# Nanobody variants against a forkhead-associated domain protein

The target is a forkhead-associated domain protein from Aquihabitans daechungensis.

Target sequence: MEVAVAAVIGRSPDCDVSLGDTYLSSRHARVALDEGELTLEDLGSTNGTYVNEQMITGRVHLERGDVVQVGGVLFEVVR

Starting nanobody, numbered sequentially along the chain: DVQLVESGGGLVQPGGSLRLSCAASGRTFSTNPMGWFRQAPGKAREFVVAILSRGRTYDAVSLEGRFTISRDNAKNTVYLQINSLRPEDTAVYYCASPPGTRPYNILNEDSYAYWGQGTLVTVSS

This is the structural model for those sequences.
Amino acid sequence: MEVAVAAVIGRSPDCDVSLGDTYLSSRHARVALDEGELTLEDLGSTNGTYVNEQMITGRVHLERGDVVQVGGVLFEVVR
Amino acid sequence: DVQLVESGGGLVQPGGSLRLSCAASGRTFSTNPMGWFRQAPGKAREFVVAILSRGRTYDAVSLEGRFTISRDNAKNTVYLQINSLRPEDTAVYYCASPPGTRPYNILNEDSYAYWGQGTLVTVSS
């Protein structure tokens, strides 16, 4: 039995993680926990989504210590 | 219980250097990220520099590379080296750490759960 938890990151107040950064799209990226694995995908953002300074294409898996950049905002994965 | 204790603040002359310490207790911080923030009189607290869980560092670009973070895992302590001190560097300096159970916004103080009491650095004008 698999349970996924997902969060949308963006500038829109309707996002699960809503941030006021100028370089964020209104709905920028989605992070999800799928079958125990943390994944990230870009939702068509203007400025792209980066993992460890490399722009992602498609859905990628995240690991502890990865640095995700969306616009001017930096997140570190700690789990 | 997690505690962070800053030390090393004091009065310094412009152009001088100072090293601040942040001793951590209550858990091992060798794999936990740590950051330094500062709050000048009458201003909002601002990000200075961080060291991430795997040792990568980020610093505020506006500080022109004058602020360097390092870690001593044997002492469970992080340091802030401040070079070429200027009067505008006068502030209370805080070390902080995020909760460690979820991704956190490196540059945003609201993502940090554990805070020291602060240490005052005064740069004479």
């Amino acid at each position: 039995m698999e349970v996924a938890v997902a969060a949308v990151i963006g500038r829109s107040p309707d996002c699960d993680v809503s941030l006021g950064d100028t370089y964020l799209s209104s709905r920028h990226a989605r992070v999800a926990l799928d079958e125990g694995e943390l994944t990230l995908e870009d939702l068509g953002s203007t400025n792209g989504t980066y993992v460890n300074e490399q722009m992602i294409t498609g859905r990628v898996h995240l690991e502890r210590g990865d640095v995700v950049q969306v616009g001017g905002v930096l997140f570190e994965v700690v789990r | 219980d997690v505690q962070l204790v800053e030390s090393g603040g004091g009065l310094v002359q412009p152009g001088g250097s100072l090293r601040l310490s942040c001793a951590a207790s209550g858990r091992t911080f060798s794999t936990n990220p740590m950051g330094w923030f500062r709050q000048a009189p009458g201003k909002a607290r601002e990000f200075v520099v961080a060291i991430l869980s795997r040792g990568r560092t980020y610093d505020a670009v506006s500080l022109e590379g004058r602020f360097t973070i390092s870690r001593d895992n044997a002492k469970n302590t992080v340091y802030l080296q401040i070079n070429s001190l200027r009067p505008e560097d006068t502030a209370v300096y805080y070390c902080a750490s995020p909760p460690g159970t979820r991704p956190y916004n490196i540059l945003n103080e609201d993502s940090y759960a554990y805070w020291g009491q602060g240490t005052l650095v005064t740069v004479s004008s």

All structures and binding outcomes here are computational predictions, and none comes from an experimental measurement.

## Threonine 101 to glycine

Changing threonine 101 to glycine in CDR3 is predicted to be harmful. Glycine removes the side chain and generally loosens a loop, but neither the variant nor the starting nanobody has a reliable placement on the target, so contacts cannot explain the result. The starting design remains the current lead.

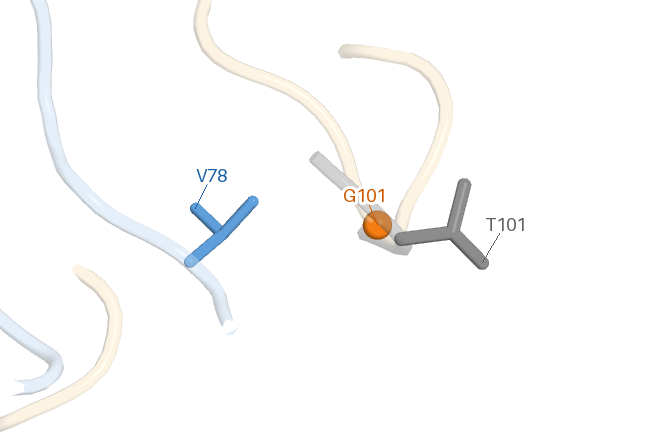
Threonine 101 to glycine with target Val78, showing the old side chain in gray, the new one in orange and the target in blue. Dashes in these pictures mark polar contacts in a single prediction; the text follows the consensus of the predictions, so the two can differ.

## Threonine 31 to glutamate, serine 53 to arginine and asparagine 105 to leucine

Computed binding goes down with threonine 31 to glutamate (CDR1), serine 53 to arginine (CDR2) and asparagine 105 to leucine (CDR3). Small polar side chains give way to charged or hydrophobic ones, but the binding mode stays uncertain and no single replacement can be blamed. None is kept.

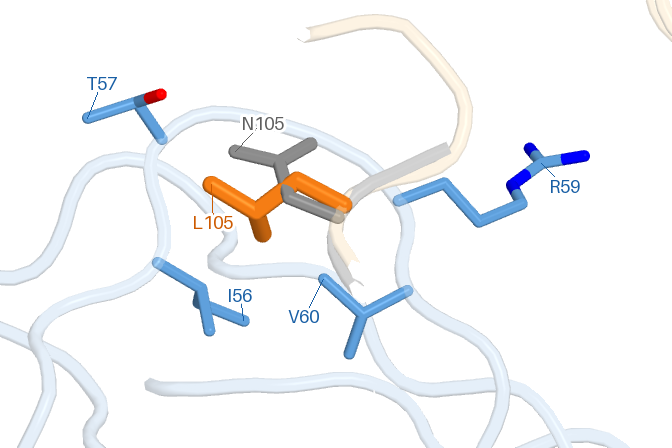
Asparagine 105 to leucine with target Ile56, Thr57, Arg59 and Val60, the old binder superimposed on the new pose.

## Leucine 52 to phenylalanine

The variant carrying leucine 52 to phenylalanine underperforms in silico. A larger, aromatic side chain in CDR2 does not by itself settle the nanobody on the target, and the current lead is unchanged.

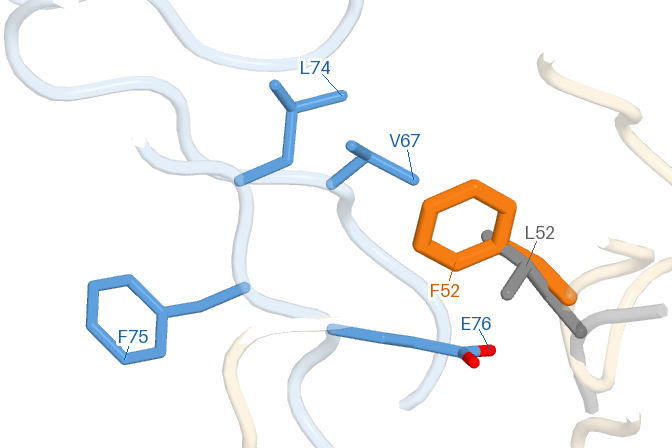
Leucine 52 to phenylalanine with target Val67, Leu74, Phe75 and Glu76.

## Leucine 52 to histidine

At the same position, leucine 52 to histidine is expected to reduce affinity. This ring is more polar and can form hydrogen bonds, yet it too leaves no dependable interface to interpret. Leucine stays.

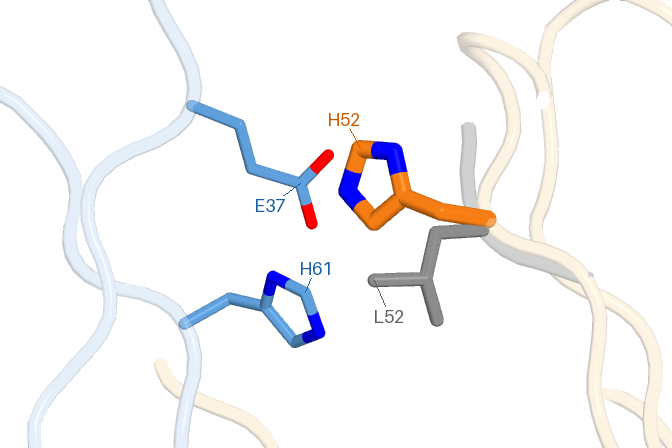
Leucine 52 to histidine with target Glu37 and His61, the old binder overlaid on the new pose.

## Arginine 54 to leucine, tyrosine 104 to aspartate and isoleucine 106 to valine

Together, arginine 54 to leucine, tyrosine 104 to aspartate and isoleucine 106 to valine are predicted to be harmful. CDR2 loses a positive charge, while CDR3 gains a negative one and sheds hydrophobic bulk. With the pose still unresolved, the cause is unclear, and the set is dropped.

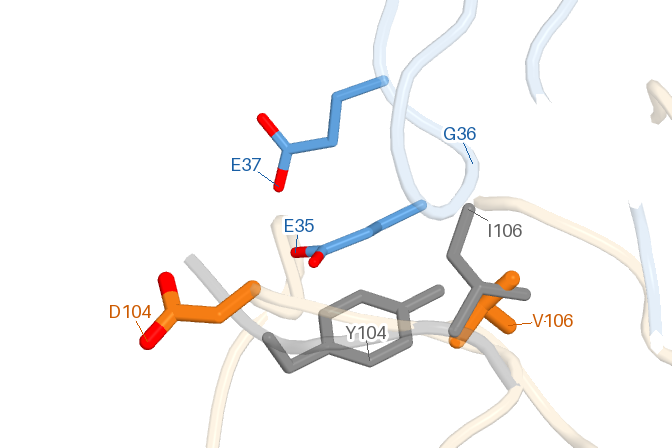
Tyrosine 104 to aspartate and isoleucine 106 to valine with target Glu35, Gly36 and Glu37, the old binder superimposed on the new pose.

## Asparagine 32 to tryptophan, leucine 52 to phenylalanine and proline 103 to leucine

The combination of asparagine 32 to tryptophan, leucine 52 to phenylalanine and proline 103 to leucine is expected to enhance affinity. A well-defined complex now appears. The binder's Trp32, in CDR1, rests against target Val78, and its Phe52 meets target Val67 and Glu76. In CDR3, Leu103 nestles among the target's Met1, Leu38, Phe75 and Val77 and forms a main-chain hydrogen bond with Met1.

Leucine suits this hydrophobic patch and, unlike proline, has a backbone NH to donate. The credit cannot be divided, although the earlier Phe52 variant shows that this replacement is insufficient alone. All three pass into the current lead.

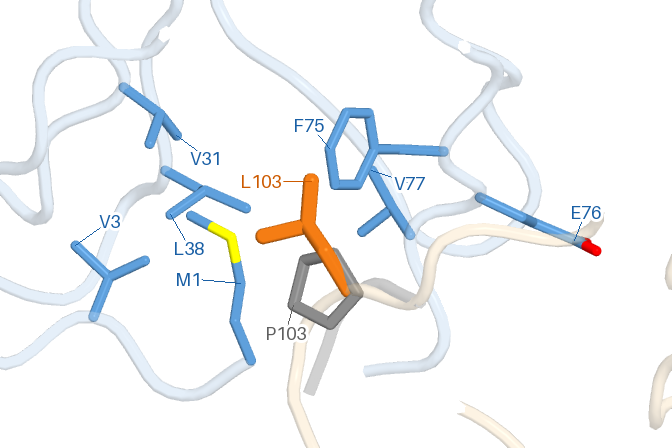
Proline 103 to leucine with target Met1, Leu38, Phe75 and Val77.

## Threonine 31 to isoleucine, glycine 100 to proline and leucine 103 to proline

Computed binding goes down sharply with threonine 31 to isoleucine, glycine 100 to proline and leucine 103 to proline. In the current lead, the backbones of Thr31 and Gly100 hydrogen-bond to target Arg64 and Arg79, respectively; the variant has no credible pose. Restoring proline at 103 plausibly disrupts both the hydrophobic fit and the backbone bond to target Met1, though the other replacements may contribute. The variant is discarded.

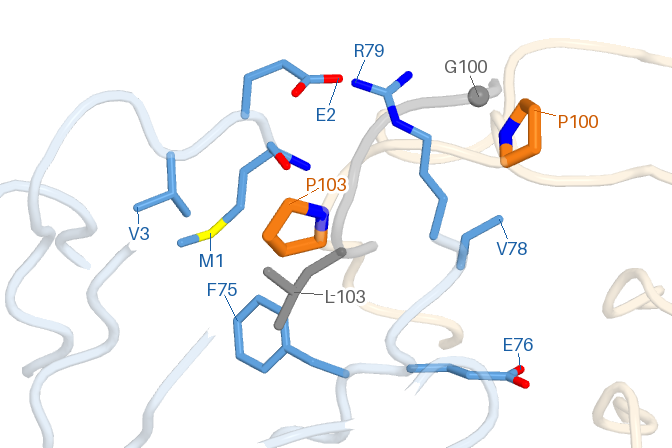
Leucine 103 to proline and glycine 100 to proline with target Met1, Phe75 and Arg79, the variant overlaid on the earlier design's pose.

## Arginine 102 to lysine and tyrosine 104 to aspartate

Pairing arginine 102 to lysine with tyrosine 104 to aspartate is expected to reduce affinity. The binder's Arg102 bonds backbone to backbone with target Met1 and Val78 and lies against Leu33 and Leu38, but brings a positive charge near target Arg79. Its Tyr104 hydrogen-bonds to target Glu76 and touches Val78.

The variant's placement is uncertain. Lysine preserves the like-charge pairing, and aspartate would probably add another beside target Glu76. Neither is retained.

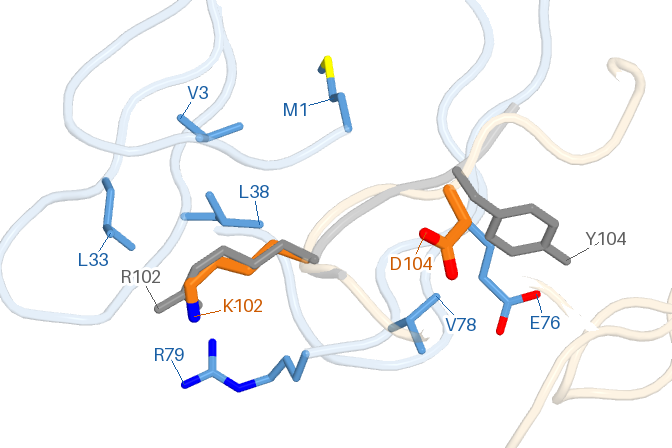
Arginine 102 to lysine and tyrosine 104 to aspartate with target Leu33, Leu38, Glu76, Val78 and Arg79.

## Serine 53 to asparagine and asparagine 105 to threonine

With serine 53 to asparagine and asparagine 105 to threonine, the nanobody underperforms in silico by a wide margin. In the current lead, Ser53 hydrogen-bonds to target Glu76 through both backbone and side chain, while Asn105 leans on target Phe75. The defined pose disappears despite the conservative chemistry, suggesting that size or shape matters at one or both positions. The current lead stands.

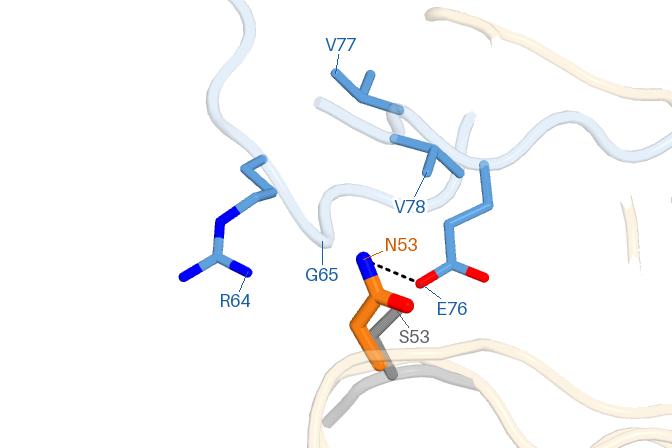
Serine 53 to asparagine with target Arg64, Gly65, Glu76 and Val78.

## Tryptophan 32 to phenylalanine and threonine 101 to proline

Introducing tryptophan 32 to phenylalanine and threonine 101 to proline is predicted to be very harmful. Beforehand, the binder's Trp32 covers target Val78, and its Thr101 contacts target Met1 and Glu2, hydrogen-bonding to the Met1 backbone. Afterwards, no reliable pose remains. The smaller ring may cover less surface, and proline lacks threonine's hydroxyl and restricts the loop; either could be responsible. Both are rejected.

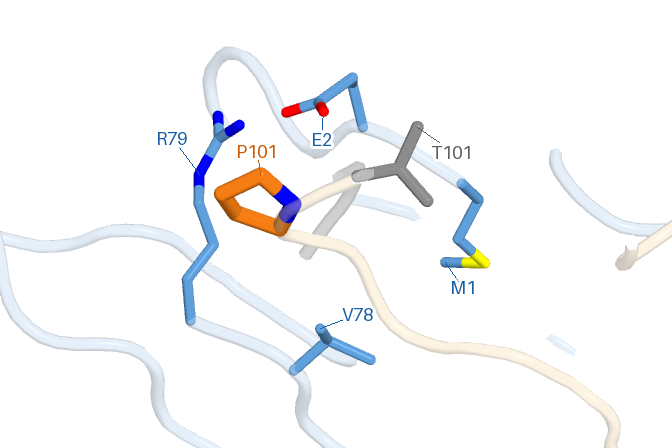
Threonine 101 to proline with target Met1, Glu2, Val78 and Arg79, the variant superimposed on the earlier design's pose.

## Glycine 100 to proline and arginine 102 to tryptophan

Computed binding goes up with glycine 100 to proline and arginine 102 to tryptophan. The binder's Pro100 preserves the backbone bond to target Arg79. Trp102 keeps arginine's main-chain bonds and its contacts with target Leu33 and Leu38, and now also lies against target Glu2, Val3 and Arg79. Nearby, binder Thr101 trades packing against target Glu2 for a hydrogen bond, and Ile106 gains contact with target Phe75 and Glu76. Binder Arg56 loses its packing against target Glu53.

A broad, neutral ring probably suits this site by covering nonpolar surface without repelling Arg79, while proline may stiffen the loop. Their contributions are not separated, and both join the current lead.

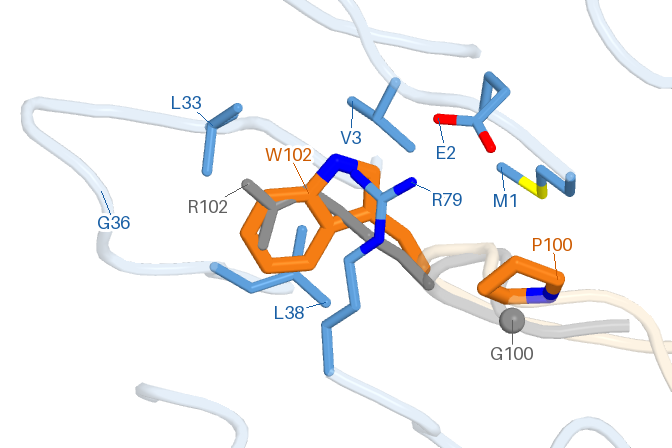
Arginine 102 to tryptophan and glycine 100 to proline with target Glu2, Val3, Leu33, Leu38 and Arg79.

## Leucine 103 to glycine, tyrosine 104 to arginine and isoleucine 106 to phenylalanine

The set of leucine 103 to glycine, tyrosine 104 to arginine and isoleucine 106 to phenylalanine is expected to reduce affinity greatly. In the current lead, these residues make main-chain hydrogen bonds with target Met1, Glu76 and Leu74, respectively, and the variant can no longer be placed with confidence. Glycine would vacate the hydrophobic patch that Leu103 fills, while arginine and phenylalanine may fit poorly along the target strand. None is carried forward.

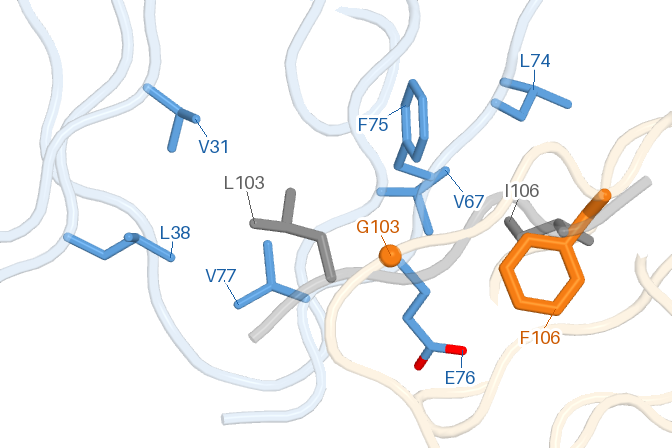
Leucine 103 to glycine and isoleucine 106 to phenylalanine with target Leu38, Leu74, Phe75, Glu76 and Val77.

## Tyrosine 104 to valine

The variant with tyrosine 104 to valine strongly outperforms the current lead in silico. Valine gives up tyrosine's side-chain hydrogen bond and packing with target Glu76, but retains the main-chain bond to that residue and the contact with target Val78. Elsewhere, binder Phe52 reaches target Leu74 and Arg56 regains its packing against target Glu53, while Ile106 loses side-chain contact with target Leu74 and Phe75.

The contacts alone do not account for so large a gain. Valine's branching favors an extended backbone, which may support pairing with the target strand, and its small size may let the loops settle. This variant becomes the current lead.

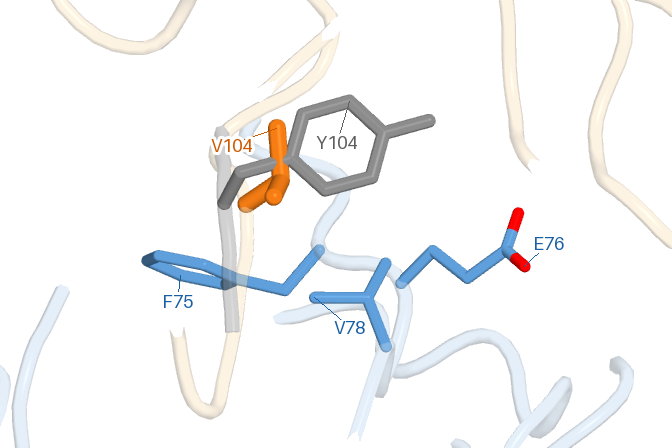
Tyrosine 104 to valine with target Phe75, Glu76 and Val78.

## Tyrosine 58 to aspartate

Replacement of tyrosine 58 to aspartate in CDR2 is predicted to be harmful. Both side chains touch target Leu74, but a small carboxylate is probably a poorer partner for leucine than an aromatic ring. Binder Arg56 also stops packing against target Glu53. Tyrosine is kept.

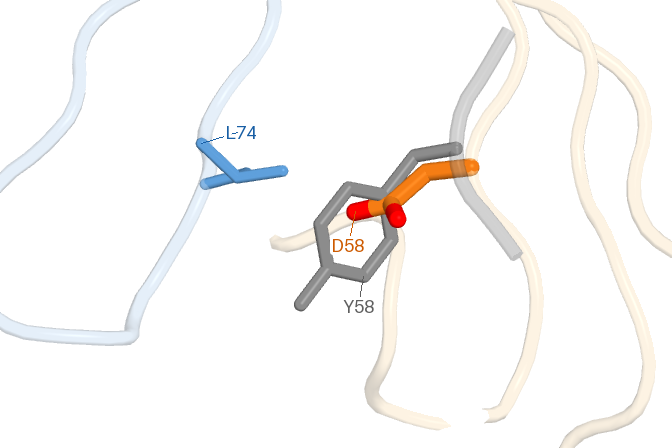
Tyrosine 58 to aspartate with target Leu74.

## Isoleucine 106 to leucine

Computed binding goes down steeply with isoleucine 106 to leucine. The main-chain bond to target Leu74 survives, but the side-chain contact with target Glu76 is lost. Since the two residues are isomers, shape is the likely cause: isoleucine branches next to the backbone and favors strand geometry more than leucine does. Isoleucine stays.

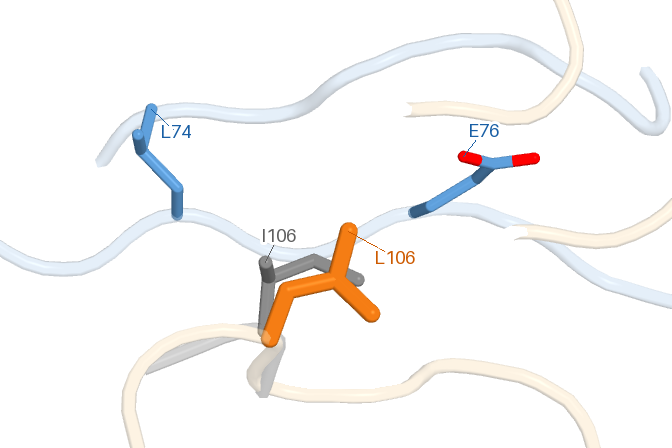
Isoleucine 106 to leucine with target Leu74 and Glu76.

## Arginine 54 to leucine and isoleucine 106 to leucine

Combining arginine 54 to leucine with isoleucine 106 to leucine is expected to reduce affinity substantially. The binder's Leu54 still touches target Gly65 but lacks arginine's salt bridge to target Asp66 and hydrogen bond to the target Arg64 backbone. Leu106 only grazes target Leu74 and Glu76, and a new contact between binder Leu103 and target Val31 does not compensate. Because Leu106 alone is already predicted to be very harmful, the cost of losing Arg54 is uncertain. Neither replacement is adopted.

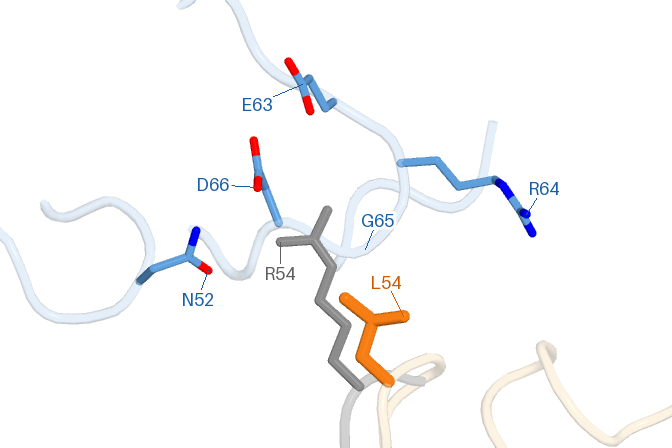
Arginine 54 to leucine with target Arg64, Gly65 and Asp66.

## The resulting nanobody and what the target favors

The best design overall is the variant that introduces Val104. It differs from the start by Trp32, Phe52, Pro100, Trp102, Leu103 and Val104, has a confidently modelled interface, and far outperforms the starting nanobody in silico.

Final sequence: DVQLVESGGGLVQPGGSLRLSCAASGRTFSTWPMGWFRQAPGKAREFVVAIFSRGRTYDAVSLEGRFTISRDNAKNTVYLQINSLRPEDTAVYYCASPPPTWLVNILNEDSYAYWGQGTLVTVSS

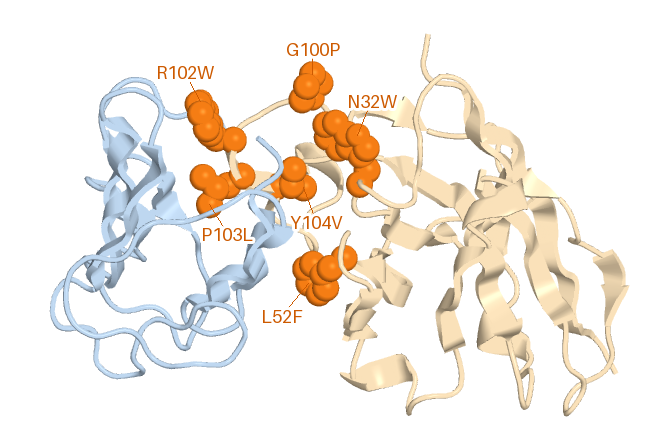
The whole final complex, with the target in pale blue, the binder in pale orange and the side chains that differ from the start as orange spheres.

The predictions favor a CDR3 that pairs its backbone with target Leu74, Glu76 and Val78 and with Met1. Along this loop, they favor a large, neutral aromatic at binder position 102, an aliphatic side chain at 103 for the patch formed by target Leu38, Phe75 and Val77, and side chains branched next to the backbone at 104 and 106. The single replacements at 104 and 106 give the clearest evidence, since the choices at 102 and 103 come only from combinations.

Around this core, the modelled interface uses the binder's aromatic Trp32, Phe52 and Tyr58 to cover target Val78, Val67 and Leu74. Binder Ser53 and Thr101 supply hydroxyl groups to target Glu76 and Glu2, and Arg54 and Arg56 form salt bridges with target Asp66 and Glu53.

The predictions argue directly against leucine at binder position 106 and aspartate at 58. More tentatively, they discourage proline at 101 or 103, glycine at 103, charged residues at 104 and a positive charge beside target Arg79.